Antibody Fv variants against the bacterial UPF0349 protein AUC31_04210

The target is the UPF0349 protein AUC31_04210: MNPIIEFCMSNLANGSEESFAKLEQDPNLDVLEYGCLSYCSQCAESLFALVNGEIVEADTPEELTKKIYEFIEENPLF

The starting Fv has a heavy chain (HC) and a light chain (LC), each numbered sequentially: VH: EVTLKESGPALVKPTQTLTLTCTFSGFSLSTYLVGIGWIRQPPGKALEWLANIDSNDVKYYNPSLKNRLTISKDTSKNQVVLTMTNMDPVDTATYYCARIRSFSFDVWGQGTMVTVSS VL: DIQMTQSPSSLSASVGDRVTITCLASEDIDFFLAWYQQKPGKAPKLLIYAADDLQSGVPSRFSGSGSGTDYTLTISSLQPEDFATYYCQQSYDYPWTFGGGTKVEIK

Modelled complex:
């Protein structure tokens, strides 16, 4: 079962697109995008994604990618 | 106590196929985002990446070795096997297997020296 | 392919010195960078992963830093057991590639 990484389109437009593109290349991840995830306050303040439903935030797309992989390693699905 | 150990022939003749086995313990290759990689090092030279295999059976090969490599795993035996065809004296090196976590080789085997000569 | 250029190729330093080794990638590698230590006749040992995360069991005098294309391994106070060759390695894109190594000698 692959981790599910969810981005919102507003946050992609604010700068998380590079993280999305890098993660989408990974066949071990299910990377999805939605029009709105109802996290508007996070969207205005930081770059973010949901990792198995849990929010992960960063100031840059490179840090977001790093934190997403760290979260997955620290929180294995099994 | 994660360990890995490489096994295979110490001497191989040119054109023969090299088969190396990595036997590991202390972890499972069915654990998410865990993998095994193969790296070689010619005497006195830098490290060279060869191939990776992960828990989802996703495989990656160094394109500089152009269809000479095959990697496979047997999860029930805790083994990963690398085969390398058409060996040449320039392939003389120490061959390592290593566990992949966090996109890095976090635990290495001790290595096995493979000499290719007539 | 992403090329990794290490500098210097060798250095001599005294016990207690601060040692800095650099690694330059030919493209942005976005923290997908590891540092390894290798002593003669031994397998490499992971020191730093994800550019700046210290591997368990590695002394705190080792640290990693950098971003983009420029990365640095620092040994804050060199010890006698730190004489080794150090390699950087990128895992941003395949093929994964290593730097040419930096040999650290005591003088």
């Amino acid at each position: 079962m692959n981790p599910i990484i969810e981005f919102c389109m507003s946050n992609l437009a604010n700068g998380s697109e590079e993280s999305f593109a890098k993660l989408e290349q990974d066949p071990n991840l299910d990377v999805l995008e939605y029009g709105c995830l109802s996290y508007c306050s996070q969207c205005a303040e930081s770059l973010f994604a949901l990792v198995n439903g849990e929010i992960v935030e960063a100031d840059t797309p490179e840090e977001l990618t790093k934190k997403i992989y760290e979260f997955i390693e620290e929180n294995p699905l099994f | 106590e994660v360990t890995l150990k490489e096994s295979g022939p110490a001497l191989v003749k040119p054109t023969q196929t090299l088969t190396l086995t990595c036997t590991f313990s202390g972890f499972s290759l069915s654990t998410y985002l865990v993998g095994i990689g193969w790296i070689r090092q010619p005497p006195g030279k830098a490290l060279e990446w060869l191939a990776n295999i992960d828990s989802n059976d996703v495989k990656y090969y160094n394109p500089s070795l152009k269809n000479r490599l095959t990697i496979s795993k047997d999860t029930s035996k805790n083994q990963v096997v690398l085969t390398m065809t058409n060996m040449d004296p320039v392939d003389t090196a120490t061959y390592y297997c290593a566990r992949i976590r966090s996109f890095s080789f976090d635990v290495w085997g001790q290595g096995t020296m493979v000499t290719v000569s007539s | 392919d992403i090329q990794m250029t290490q500098s210097p190729s060798s250095l001599s330093a005294s016990v207690g010195d601060r040692v800095t080794i650099t690694c330059l990638a030919s493209e942005d590698i976005d923290f997908f960078l590891a540092w390894y230590q290798q002593k003669p006749g031994k397998a490499p040992k992971l020191l730093i992963y994800a550019a700046d995360d210290l591997q368990s069991g590695v002394p705190s005098r080792f640290s990693g830093s950098g971003s983009g294309t420029d990365y640095t391994l620092t040994i804050s106070s060199l010890q006698p057991e730190d004489f080794a060759t150090y390699y950087c390695q990128q895992s941003y894109d395949y093929p994964w590639t290593f730097g040419g190594g930096t040999k650290v000698e005591i003088k």

Nothing here is measured experimentally; all structures and binding effects are computational predictions.

Introducing HC N56D + LC D30S into the starting Fv, the initial reference, sharply lowers its predicted affinity. In the reference, HC Asn56 in CDR-H2 hydrogen-bonds to target Asn28, and LC Asp30 in CDR-L1 lies against the like-charged target Glu62. The variant cannot be placed reliably on the target, and the loss cannot be assigned to either substitution.

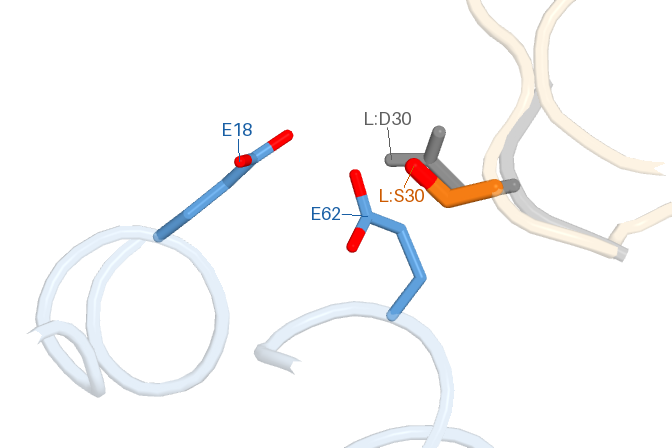
LC D30S is shown with target Glu18 and Glu62, with the old side chain gray, the new one orange and target residues blue. Each close-up shows one of several predicted models, with close polar atoms joined by dashes; a bond that most other predictions lack is treated as absent in the text.

In the computational screen, HC Y32N is predicted to weaken binding greatly. HC Tyr32 in CDR-H1 rests against target Pro3, Asn28 and Ile72 and hydrogen-bonds to the Asn28 backbone. With the smaller asparagine, no dependable binding mode emerges, suggesting that the starting interface relies on these contacts.

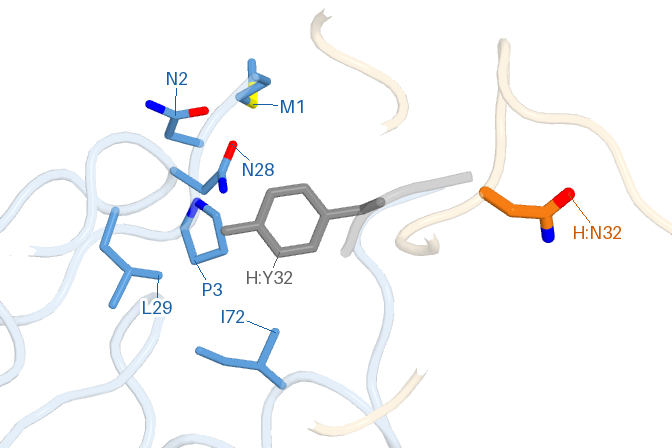
HC Y32N is overlaid on the reference pose near target Pro3, Asn28 and Ile72.

In terms of predicted binding, HC L33N + LC A50W is a large improvement and becomes the reference. In CDR-H1, HC Leu33 packs against target Asn28 and Ile72, whereas asparagine only grazes Ile72 and Glu73. In CDR-L2, LC Ala50 scarcely reaches target Lys66, whereas tryptophan covers Lys66 and Tyr69 and hydrogen-bonds to Glu73. The indole plausibly fills unused space, although this trial does not separate the two substitutions.

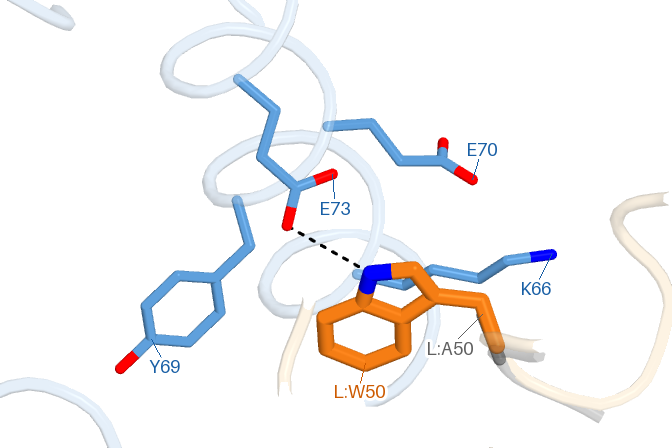
LC A50W is shown with target Lys66, Tyr69, Glu70 and Glu73.

The LC W50E variant is expected to bind more weakly than the reference. The tryptophan contacts disappear, and the new carboxylate sits near target Glu70. A salt bridge gained between LC Asp53 and target Lys66 does not compensate. Lost packing and charge repulsion probably both contribute.

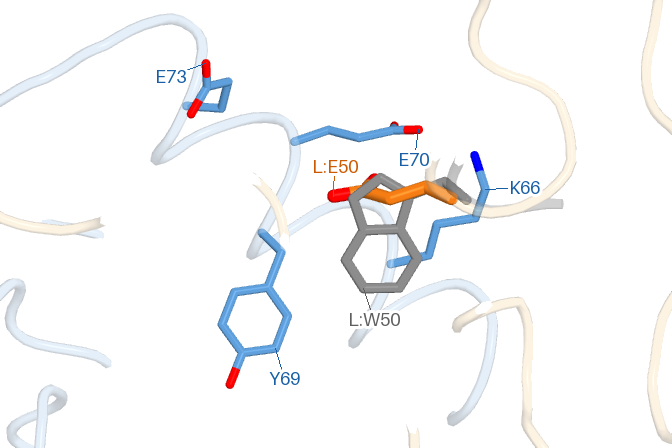
LC W50E is shown with target Lys66, Tyr69, Glu70 and Glu73.

The next trial introduces HC D54P, and the computed outcome is a steep decline in binding. HC Asp54 in CDR-H2 hydrogen-bonds to target Asn28, while proline makes no lasting contact and may distort the loop. HC Asn56 gains packing against Asn28, but LC Phe31 and LC Phe32 lose theirs against target Glu63 and Tyr69, respectively.

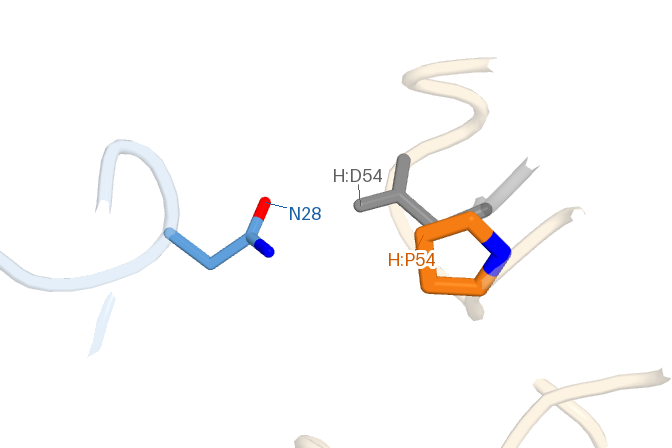
HC D54P is shown with target Asn28.

Introducing HC N56H + HC S102Y lowers the modelled affinity. HC His56 keeps the hydrogen bond to target Asn28, packs against it and adds a bond to target Asn2. In CDR-H3, HC Tyr102 replaces the serine's hydrogen bond to target Glu73 with packing. Loss of that bond or the added bulk could be responsible, but neither substitution is tested alone.

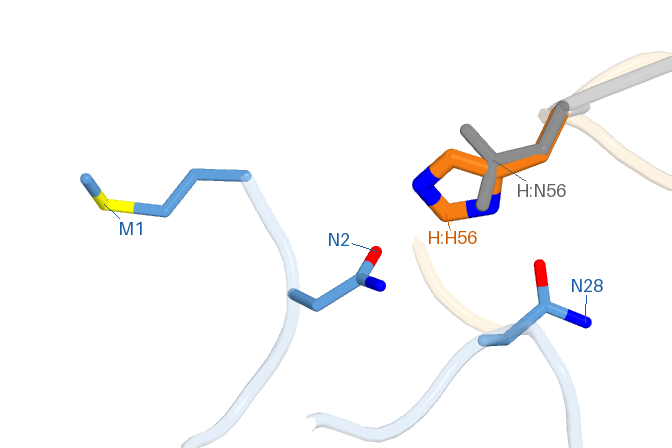
HC N56H is shown with target Met1, Asn2 and Asn28.

The screen predicts that LC D30W strengthens binding, and the substitution is carried forward. Whereas aspartate meets only target Glu62, tryptophan spreads across the helical target residues Glu18, Lys22, Glu62 and Thr65. Nearby, LC Trp50 gains a backbone hydrogen bond with target Lys66, and LC Asp28 comes close to Glu62. The gain likely reflects broader packing and the removal of a repelling charge at LC position 30.

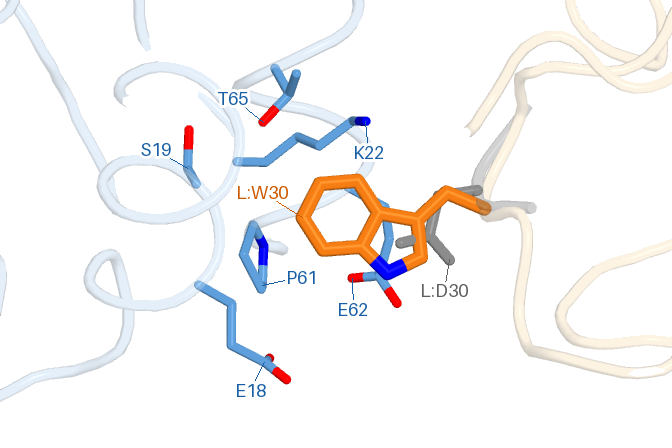
LC D30W is shown with target Glu18, Lys22, Glu62 and Thr65.

The HC Y32D + HC N56S variant is expected to bind on par with the reference and is not retained. HC Ser56 preserves the hydrogen bond to target Asn28, but HC Asp32 keeps none of the tyrosine's contacts. Among other shifts, LC Trp30 extends to target Ser19 and Pro61. The contrast with HC Y32N may mean that the enlarged light-chain interface makes the tyrosine less important.

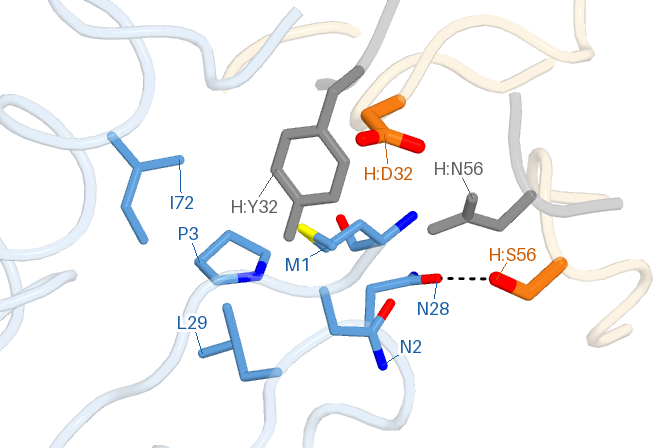
HC Y32D + HC N56S is shown with target Asn2, Pro3, Asn28 and Ile72.

In terms of computed binding, HC N56S alone is neither a gain nor a loss, and the reference keeps asparagine. Both side chains hydrogen-bond to target Asn28, so a small, neutral polar residue appears sufficient. The result also argues against serine having masked a cost of HC Y32D.

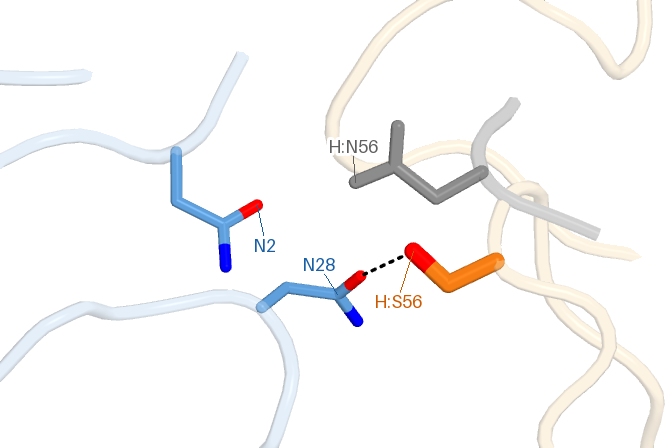
HC N56S is shown with target Asn2 and Asn28.

The binder next receives HC F103H + LC W30Q, and the predicted outcome is a large decline. HC His103 in CDR-H3 still lies against target Tyr69, as phenylalanine does, but LC Gln30 retains only Glu62 from the target patch under the tryptophan. LC Trp50 also loses packing against target Glu70 and Glu73. Both substitutions reduce nonpolar surface, and either could contribute.

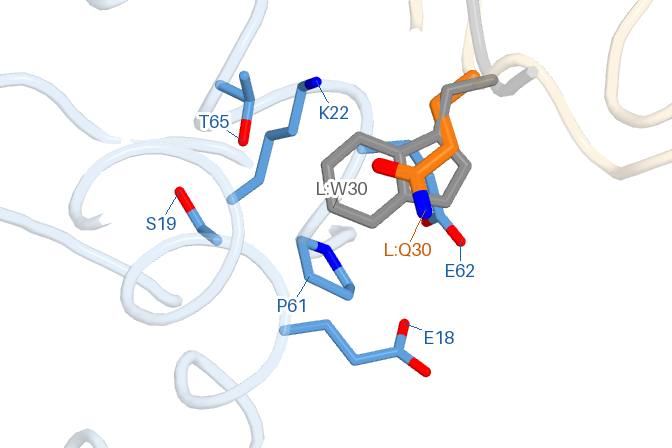
LC W30Q is shown with target Glu18, Lys22, Glu62 and Thr65.

Introducing LC W30Y lowers the predicted affinity. Tyrosine contacts target Glu62 but gives up Glu18, Lys22 and Thr65, and LC Phe31 loses its packing against target Thr65 and Lys66. A salt bridge from HC Arg101 to target Glu73 does not make up the difference. A single aromatic ring seems too small to span this patch.

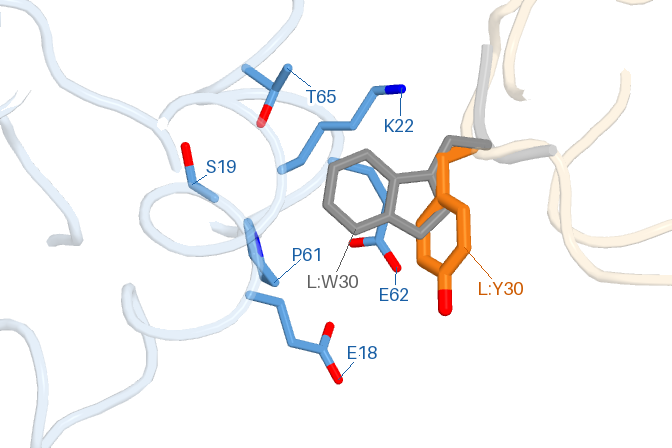
LC W30Y is shown with target Glu18, Lys22, Glu62 and Thr65.

In the screen, HC V58N + LC D53R is predicted to strengthen binding, and the pair joins the reference. HC position 58 in CDR-H2 contacts target Pro27 both before and after. LC Asp53 in CDR-L2 pairs with target Lys66 but sits near Glu70, whereas arginine forms salt bridges with target Glu70, Glu73 and Glu74. Framework residue LC Tyr49 also gains packing and a hydrogen bond with Glu73. Charge complementarity is the likeliest explanation, though no variant isolates the arginine.

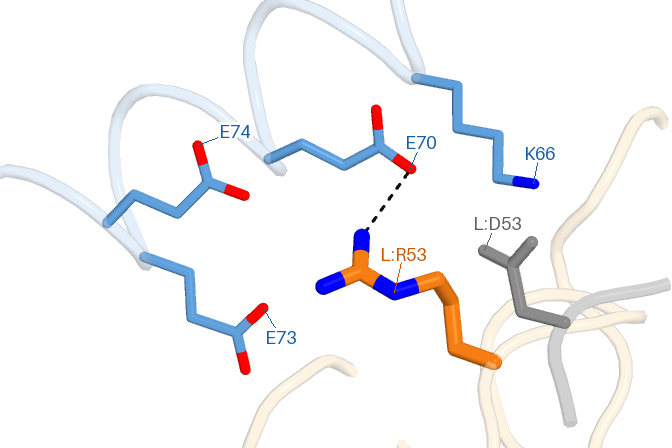
LC D53R is shown with target Lys66, Glu70, Glu73 and Glu74.

In terms of modelled binding, LC D52Y is a step backward from the reference. LC Asp52 in CDR-L2 forms a salt bridge with target Lys66. Tyrosine merely leans against the lysine, and the backbone hydrogen bond between LC Trp50 and Lys66 is lost. An acidic side chain apparently suits this position because it faces a positive charge on an otherwise acidic helix.

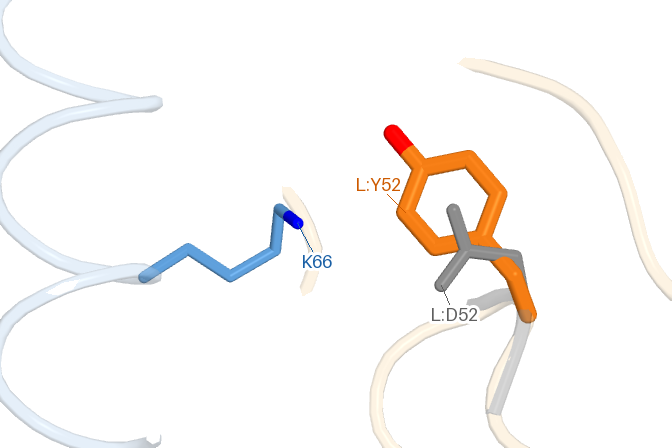
LC D52Y is shown with target Lys66.

The single LC W30Q variant is expected to bind more weakly than the reference. Tryptophan here covers target Glu18, Lys22, Pro61, Glu62 and Thr65, while glutamine reaches only Glu62. Since glutamine and tyrosine are both uncharged and both fall short, tryptophan's advantage over them probably lies in the breadth of its ring system.

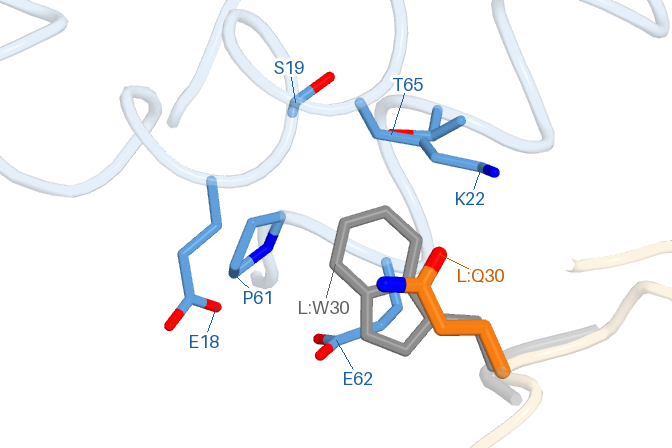
LC W30Q is shown with target Glu18, Lys22, Pro61, Glu62 and Thr65.

A substitution is made in CDR-L3, LC Y92Q, and the computed outcome is essentially no change. The backbone hydrogen bond with target Lys22 persists, and a further hydrogen bond to that lysine replaces the ring's packing. The two interactions seem roughly equivalent, and the reference keeps tyrosine.

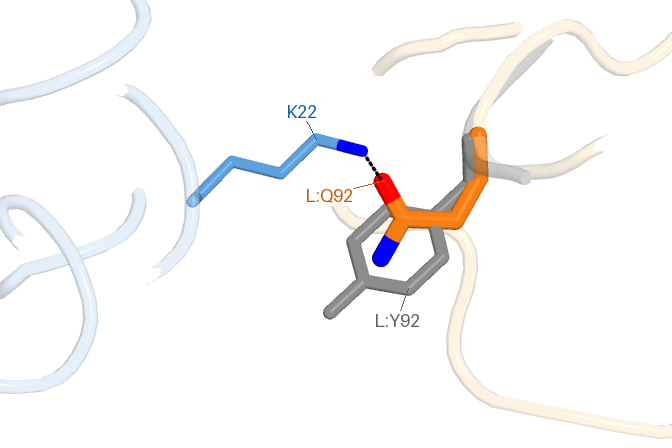
LC Y92Q is shown with target Lys22.

Introducing LC Y92W keeps the predicted affinity about level, so the reference stands. Tryptophan reproduces both the backbone hydrogen bond and the packing with target Lys22. The backbone bond is common to all three residues examined here, which may explain the tolerance.

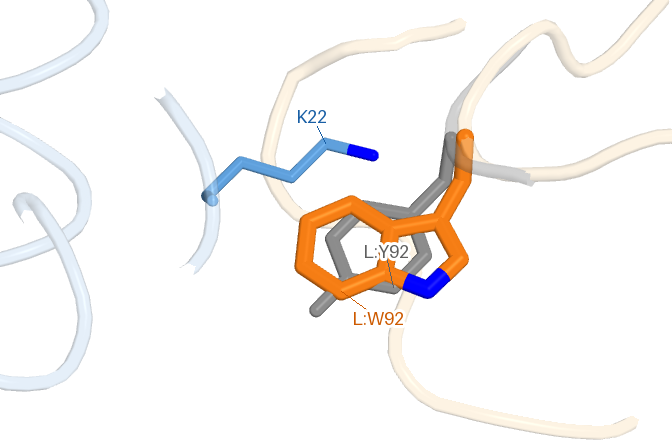
LC Y92W is shown with target Lys22.

The screen predicts that LC D28R leaves binding about the same, and it is not adopted. LC Asp28 in CDR-L1 lies near the like-charged target Glu62, while arginine forms a salt bridge with target Glu18. The exchange looks favorable, so the contacts do not explain the outcome.

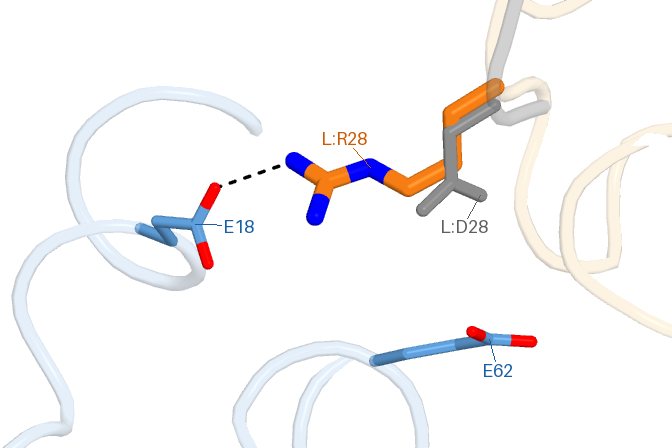
LC D28R is shown with target Glu18 and Glu62.

The best design overall carries HC L33N + HC V58N + LC D30W + LC A50W + LC D53R and is predicted to bind far better than the starting Fv, with a confidently modelled interface. Its sequence is: VH: EVTLKESGPALVKPTQTLTLTCTFSGFSLSTYNVGIGWIRQPPGKALEWLANIDSNDNKYYNPSLKNRLTISKDTSKNQVVLTMTNMDPVDTATYYCARIRSFSFDVWGQGTMVTVSS VL: DIQMTQSPSSLSASVGDRVTITCLASEDIWFFLAWYQQKPGKAPKLLIYWADRLQSGVPSRFSGSGSGTDYTLTISSLQPEDFATYYCQQSYDYPWTFGGGTKVEIK

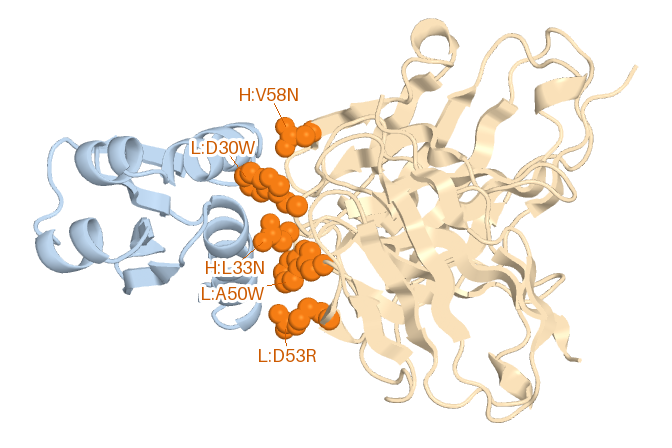
The final complex is shown with the target pale blue, the binder pale orange and side chains that differ from the start as orange spheres.

Against this target, the predictions favor broad aromatic side chains on the helical surface: LC Trp30 across target Glu18, Lys22, Pro61, Glu62 and Thr65, and LC Trp50 against target Tyr69, Glu70 and Glu73. They also favor locally matched charges, with LC Asp52 facing target Lys66 and, on the evidence of a paired substitution, LC Arg53 facing target Glu70, Glu73 and Glu74. At the target's Asn28 loop, they favor compact hydrogen-bonding residues, namely HC Asp54 and either asparagine or serine at HC position 56. HC Ser102 and HC Phe103 are reasonable to keep, although each is changed only alongside another substitution.

LC positions 28 and 92 tolerate the alternatives tried, and loss of HC Tyr32 is tolerated in a design with both tryptophans but not in the starting Fv. The predictions disfavor smaller side chains at LC position 30, an acid at LC position 50, loss of the salt bridge at LC position 52 and proline at HC position 54.